Biochemist: The target is a BMC domain-containing protein from Bacillaceae.

Target sequence: MGLSLGMLEVRGMGTTFVCIDKMVKSAFVEVTRVEQIGSGVITIFIQGELASVQYAIAVGEEVVQSYGQFIASRVIARPYNGLEKLTAQEEKVVKHGEN

Starting minibinder sequence: QKLTKKQLLLLAKTFFQFLRENPDDKELRKKAVKAFLETMGDYPEIDEVLDLMENEDDVPDYIKDLFKDARKKIEKKKKS

The two are predicted to dock like this:
């Protein structure tokens, strides 16, 4: 099972509720974190299969357009077995597994 | 699909923090409570979530009043 990360940054707590509601009704994603990062800006973190996360983020962006204050969104692909390879490739550090 | 209880509690915790951090903007808080009820008010866990938020220490009166109003609105929706 792959776990991809979605981030949706919006202004307003009310907008956040509507975005979360629509996203979870539209796709099989988990809300993992909701942070207020200042001045009424809130970042919603979701995870799930890549396609589900991509779709949920698109739905959330559509909602924010209706409410007026989209700031940013991001989808980070995290295949269950593949993300560490991409990260390790960038860092050039391969850690030896124990045992 | 819908939020699990765990996810709903994560959201409620941030919402409670939002309410505490905005003591001077009553209209902002009222709009947020309205949206909370419209989106999350039909969850069967809603009363349990509200109970947990009310068990926080030093809950300001303006938040207690918001919870009281929120519960009334939830009851109205169930009957009408």
């Amino acid at each position: 099972m792959g776990l991809s990360l979605g981030m949706l940054e919006v202004r307003g707590m009310g907008t956040t509720f509507v975005c979360i509601d629509k996203m979870v009704k539209s796709a099989f994603v988990e809300v993992t974190r909701v942070e207020q990062i200042g001045s009424g800006v809130i970042t919603i973190f979701i995870q799930g299969e890549l396609a589900s996360v991509q779709y949920a983020i698109a739905v959330g962006e559509e909602v924010v357009q209706s409410y007026g204050q989209f700031i940013a969104s991001r989808v980070i692909a995290r295949p269950y077995n593949g993300l560490e390879k991409l990260t390790a490739q960038e860092e050039k550090v391969v850690k030896h597994g124990e045992n | 699909q819908k939020l699990t209880k765990k996810q709903l509690l994560l959201l409620a915790k941030t919402f409670f923090q939002f309410l505490r951090e905005n003591p001077d903007d009553k209209e902002l808080r009222k709009k947020a409570v309205k949206a909370f009820l419209e989106t999350m008010g039909d969850y069967p866990e809603i009363d349990e979530v509200l109970d947990l938020m009310e068990n926080e220490d030093d809950v300001p009166d303006y938040i207690k009043d918001l919870f009281k109003d929120a519960r009334k609105k939830i009851e109205k929706k169930k009957k009408s």

Structural biologist: Every structure and outcome we discuss is a computed prediction, not a measurement.

Biochemist: The first trial combines Q1H, Q7Y and T39Y in the binder. What happens?

Structural biologist: The design ranks far lower and cannot be placed reliably on the target. Originally, Q1 meets target V24 and F28, Q7 rests on target V31, and T39 lies against target F17, V18 and D21. The bulky rings may not fit, but no single substitution can be blamed.

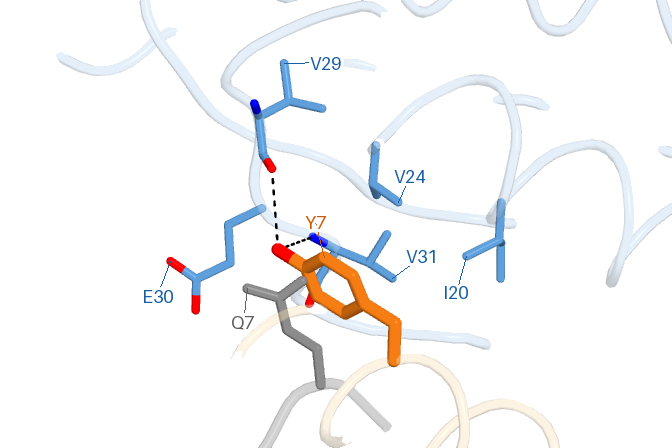
Q7Y near target I20, V24 and V31, with the old side chain gray, the new one orange and target residues blue. Here and below, any dashes link polar atoms that lie close in one sampled model; the text follows the consensus of the predictions, so the two can differ.

Biochemist: Back on the starting design, what about Y43L?

Structural biologist: It is predicted to weaken binding greatly, again leaving no trustworthy pose. This loop tyrosine only grazes target V24, so its contacts don't explain the loss.

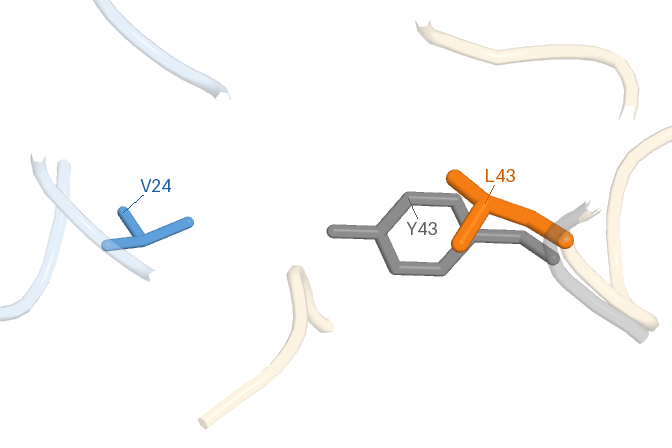
Y43L beside target V24.

Biochemist: How does T14A, in the first helix, fare?

Structural biologist: The modelled interface improves, making this the new baseline. Threonine touches target M13 and V34 and hydrogen-bonds to the V34 backbone. Alanine stays against V34, while its own backbone bonds to target Q36. Binder Q7 also gains a hydrogen bond to the target V31 backbone, though binder L11 loses target F17. The smaller side chain may let the helix settle better against the target's strand.

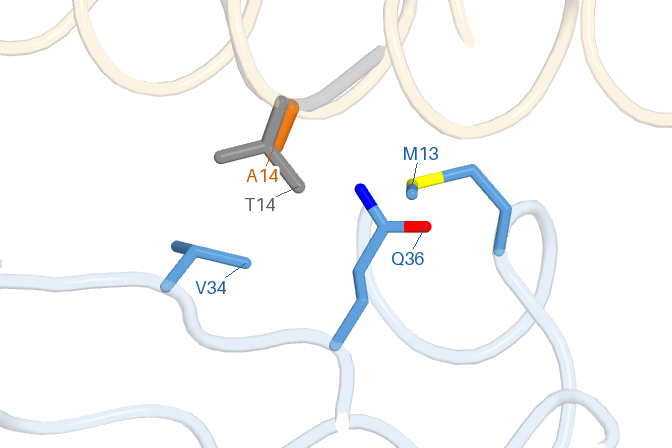
T14A with target M13, V34 and Q36.

Biochemist: And L11V, a turn earlier?

Structural biologist: That design is predicted to bind more tightly and becomes the baseline. Leucine reaches only target I20, whereas valine touches both F17 and I20. A compact hydrophobic group seems to suit this patch of the target's helix, even though binder L10 loses contact with target R33 and V34.

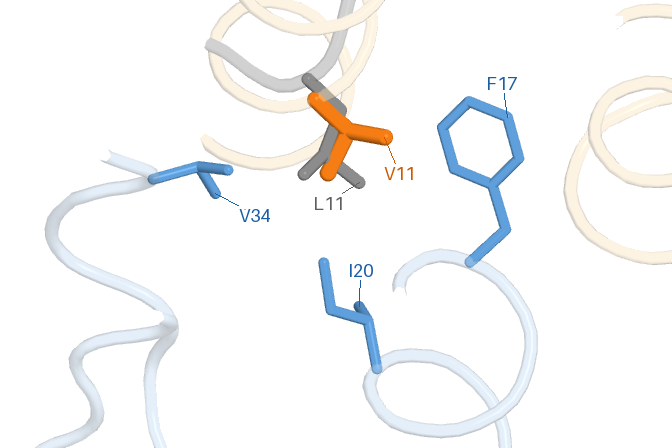
L11V with target F17, I20 and V34.

Biochemist: What does Q1N do at the binder's tip?

Structural biologist: The ranking is essentially unchanged, so the baseline stays. Glutamine lies against target V24 and F28. Asparagine meets K25 and F28 and hydrogen-bonds to the target A27 backbone, apparently an even trade.

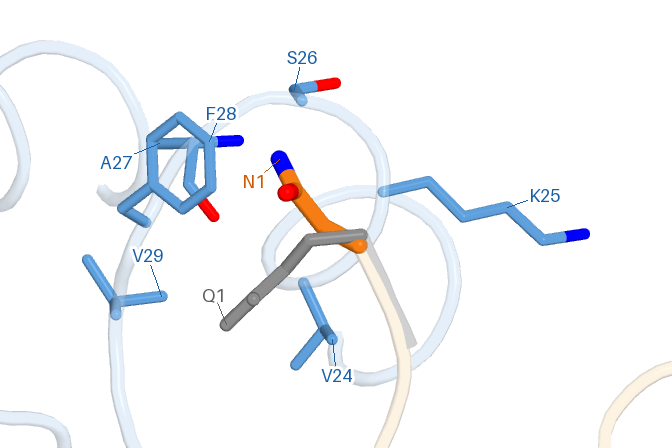
Q1N alongside target residues V24 to V29.

Biochemist: What about F36E in the second helix?

Structural biologist: The modelled interface deteriorates sharply. Binder F36 rests against target F17, and with glutamate no reliable pose emerges. A charge is probably costly beside that nonpolar ring, and losing phenylalanine might also unsettle the binder's fold.

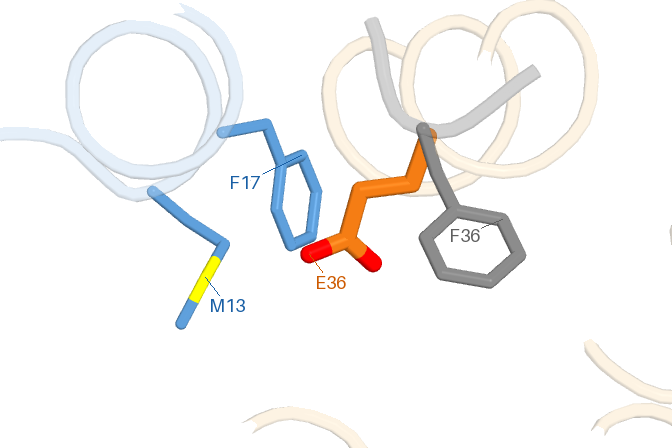
F36E laid onto the earlier design's pose, near target M13 and F17.

Biochemist: How does L10Q turn out?

Structural biologist: It is predicted to weaken binding. Leucine sits on target T32; glutamine instead meets target E30 and hydrogen-bonds to the V31 backbone. The whole pose shifts, and binder L3 loses target I20. The new polar bond apparently fails to repay the disturbed packing.

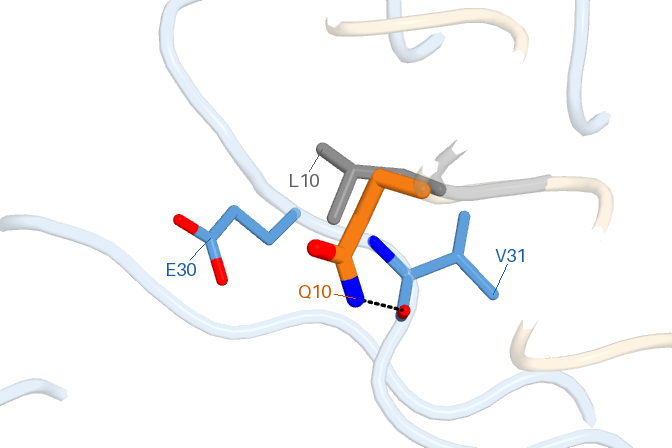
L10Q near target E30 and V31, with the old binder laid onto the new pose.

Biochemist: And the substitution F15L?

Structural biologist: It ranks about level with the baseline and isn't kept. Both side chains contact target F17, suggesting that a hydrophobic group can serve here without being aromatic.

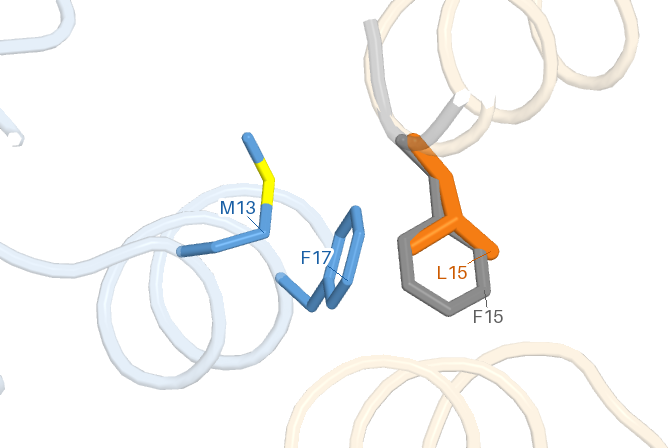
F15L with target M13 and F17.

Biochemist: What comes of K2M, L10H and V11L together?

Structural biologist: This design is predicted to bind far more weakly. Methionine loses lysine's faint contact with target V24, histidine only brushes target T32, and leucine at 11 keeps target I20 but loses F17. Binder A14 also leaves target V34. This fits the earlier preference for valine at 11, but the substitutions' effects can't be separated.

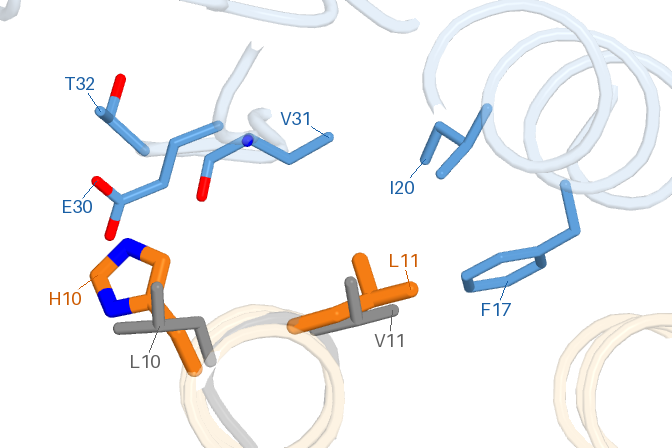
V11L and L10H near target F17, I20 and T32, with the old binder laid onto the new pose.

Biochemist: What does F36Y give?

Structural biologist: Predicted binding hardly changes, and phenylalanine stays. Tyrosine lies against target F17 too. Unlike glutamate, it preserves the aromatic ring, which may be why it is tolerated.

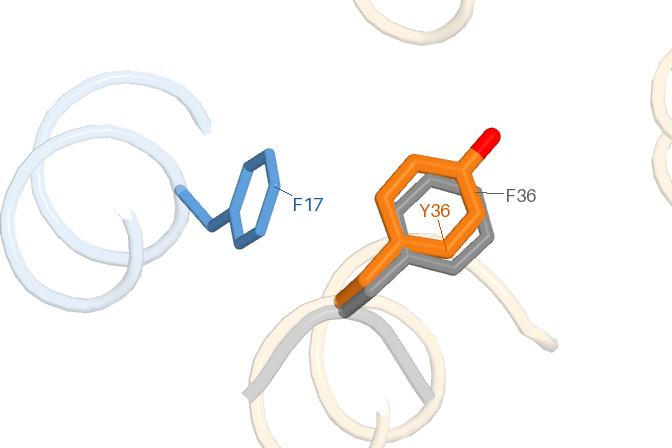
F36Y beside target F17.

Biochemist: How about Q1I?

Structural biologist: The design ranks lower. Isoleucine retains target F28 but loses V24. Since glutamine and asparagine perform alike, this end of the chain may suit a polar amide better than a branched hydrocarbon.

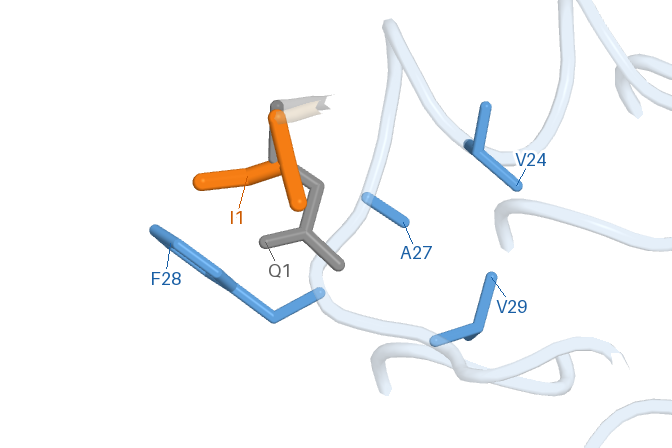
Q1I with target V24, A27, F28 and V29.

Biochemist: And Q17V, in the binder's first helix?

Structural biologist: The modelled interface holds steady, so the baseline stands. Either residue touches target Q36, a contact that seems not to need the binder's amide.

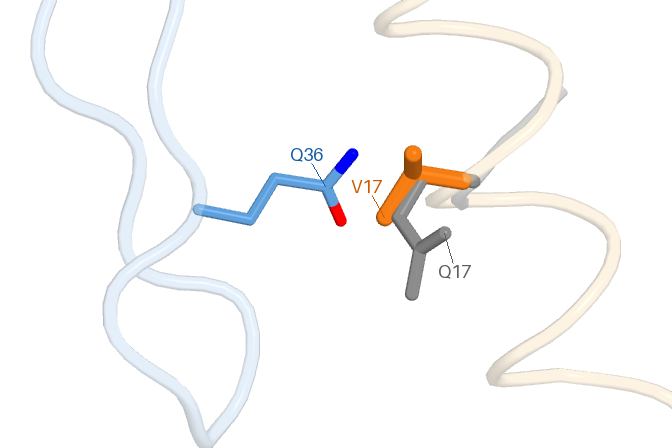
Q17V beside target Q36.

Biochemist: The next trial combines Q1N, L10I and L66I. Where does it land?

Structural biologist: The combination is predicted to strengthen binding, and all three enter the baseline. N1 keeps target V24, trades F28 for K25 and hydrogen-bonds to the A27 backbone. Where leucine touches only target T32, I10 spans V31, T32 and R33. Position 66, in the fourth helix, has no lasting target contact either way. Isoleucine's branching near the backbone may fit the strand better, but this trial doesn't isolate it.

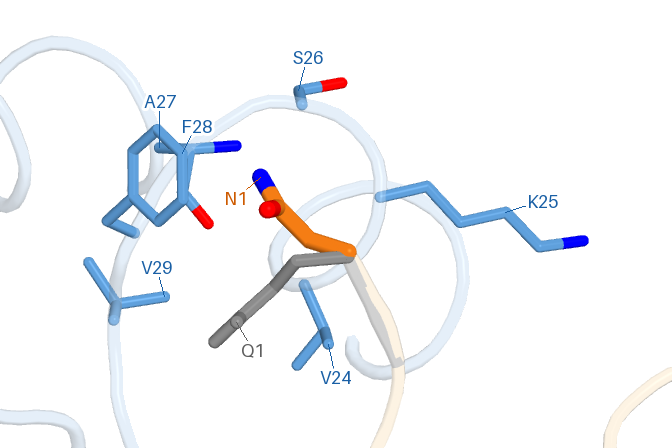
Q1N with target V24, K25, A27 and F28.

Biochemist: What happens with A32N in the second helix?

Structural biologist: The modelled interface deteriorates. Alanine nestles against target M13; asparagine gives that up for a hydrogen bond to the target G14 backbone. Despite added packing elsewhere, stripping water from an amide here may cost more than the bond returns.

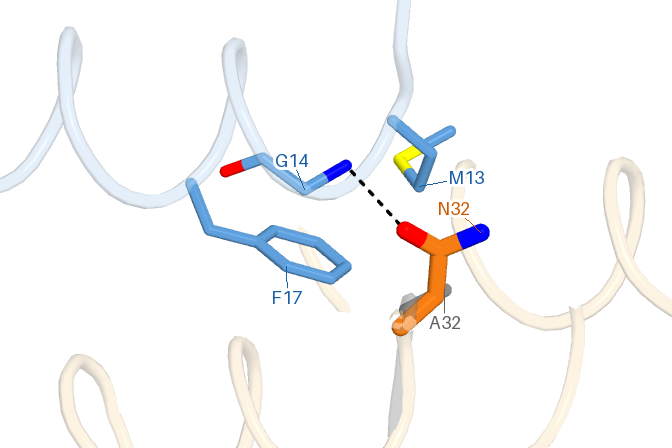
A32N with target M13, G14 and F17.

Biochemist: And N1Q, restoring the original residue?

Structural biologist: It ranks about the same, so asparagine stays. Glutamine regains target F28 while losing K25 and the bond to A27. That suggests the triple substitution's gain comes from L10I, L66I or both, with I10 the likelier source because it touches the target.

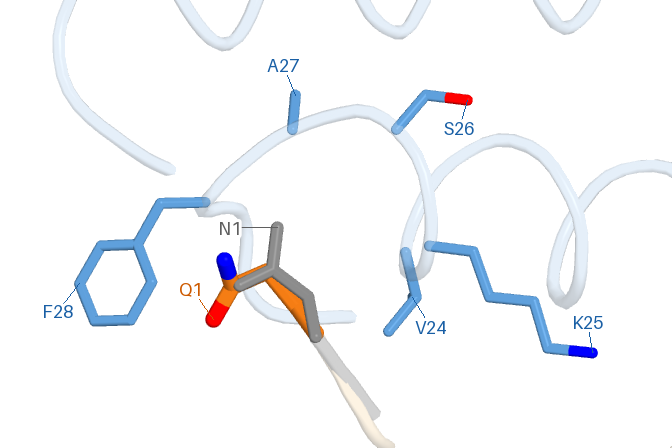
N1Q alongside target residues V24 to F28.

Biochemist: What does L3I do in the binder's opening loop?

Structural biologist: The design is predicted to bind more weakly. Leucine bridges I20 and V24 on the target's helix and V31 on its strand, while isoleucine reaches only V24. Binder Y43 gains a hydrogen bond to target D21, apparently not enough to compensate. With two side chains of equal size, shape is the likely difference.

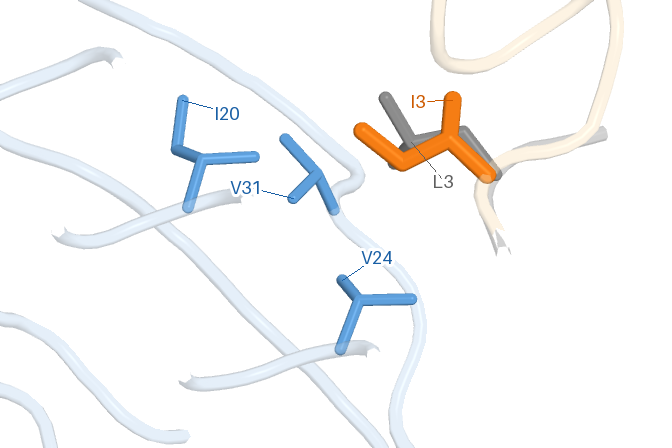
L3I with target I20, V24 and V31.

Biochemist: And K2F, next door?

Structural biologist: Predicted binding stays much the same, and lysine is retained. Lysine skims target V24, whereas phenylalanine leans on target K25. Binder N1 loses its bond to the target A27 backbone, perhaps cancelling any benefit.

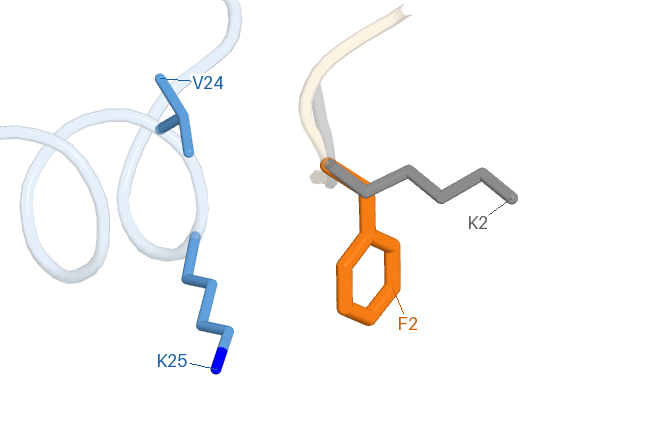
K2F with target V24 and K25.

Biochemist: Which design is best overall?

Structural biologist: The one carrying Q1N, L10I, L11V, T14A and L66I. It ranks far higher than the start, and its interface is predicted with confidence.

Final sequence: NKLTKKQLLIVAKAFFQFLRENPDDKELRKKAVKAFLETMGDYPEIDEVLDLMENEDDVPDYIKDIFKDARKKIEKKKKS

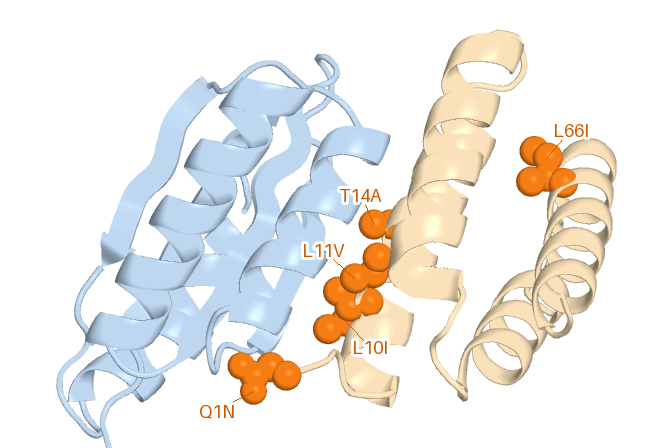
The final complex, with the target pale blue, the binder pale orange and side chains that differ from the start as orange spheres.

Biochemist: So what does this target want from a binder?

Structural biologist: The predictions favor a closely fitted, mostly hydrophobic face. Binder V11, F15, F36, T39 and M40 gather around target F17. Position 11 does better with compact valine, 15 accepts phenylalanine or leucine, and 36 accepts phenylalanine or tyrosine. Leucine at 3 bridges the target's helix and strand, while binder F18 and A32 cover target M13.

Along the target's strand, the favored design has isoleucine at 10 and a small alanine at 14, with hydrogen bonds from binder Q7 to the target V31 backbone and from the A14 backbone to target Q36. Position 1 takes either asparagine or glutamine.

The predictions argue against glutamate at 36, amides at 10 or 32, isoleucine at 1 or 3, and leucine in place of Y43. At 10 and 32 in particular, they favor keeping nonpolar packing over exchanging it for a new hydrogen bond.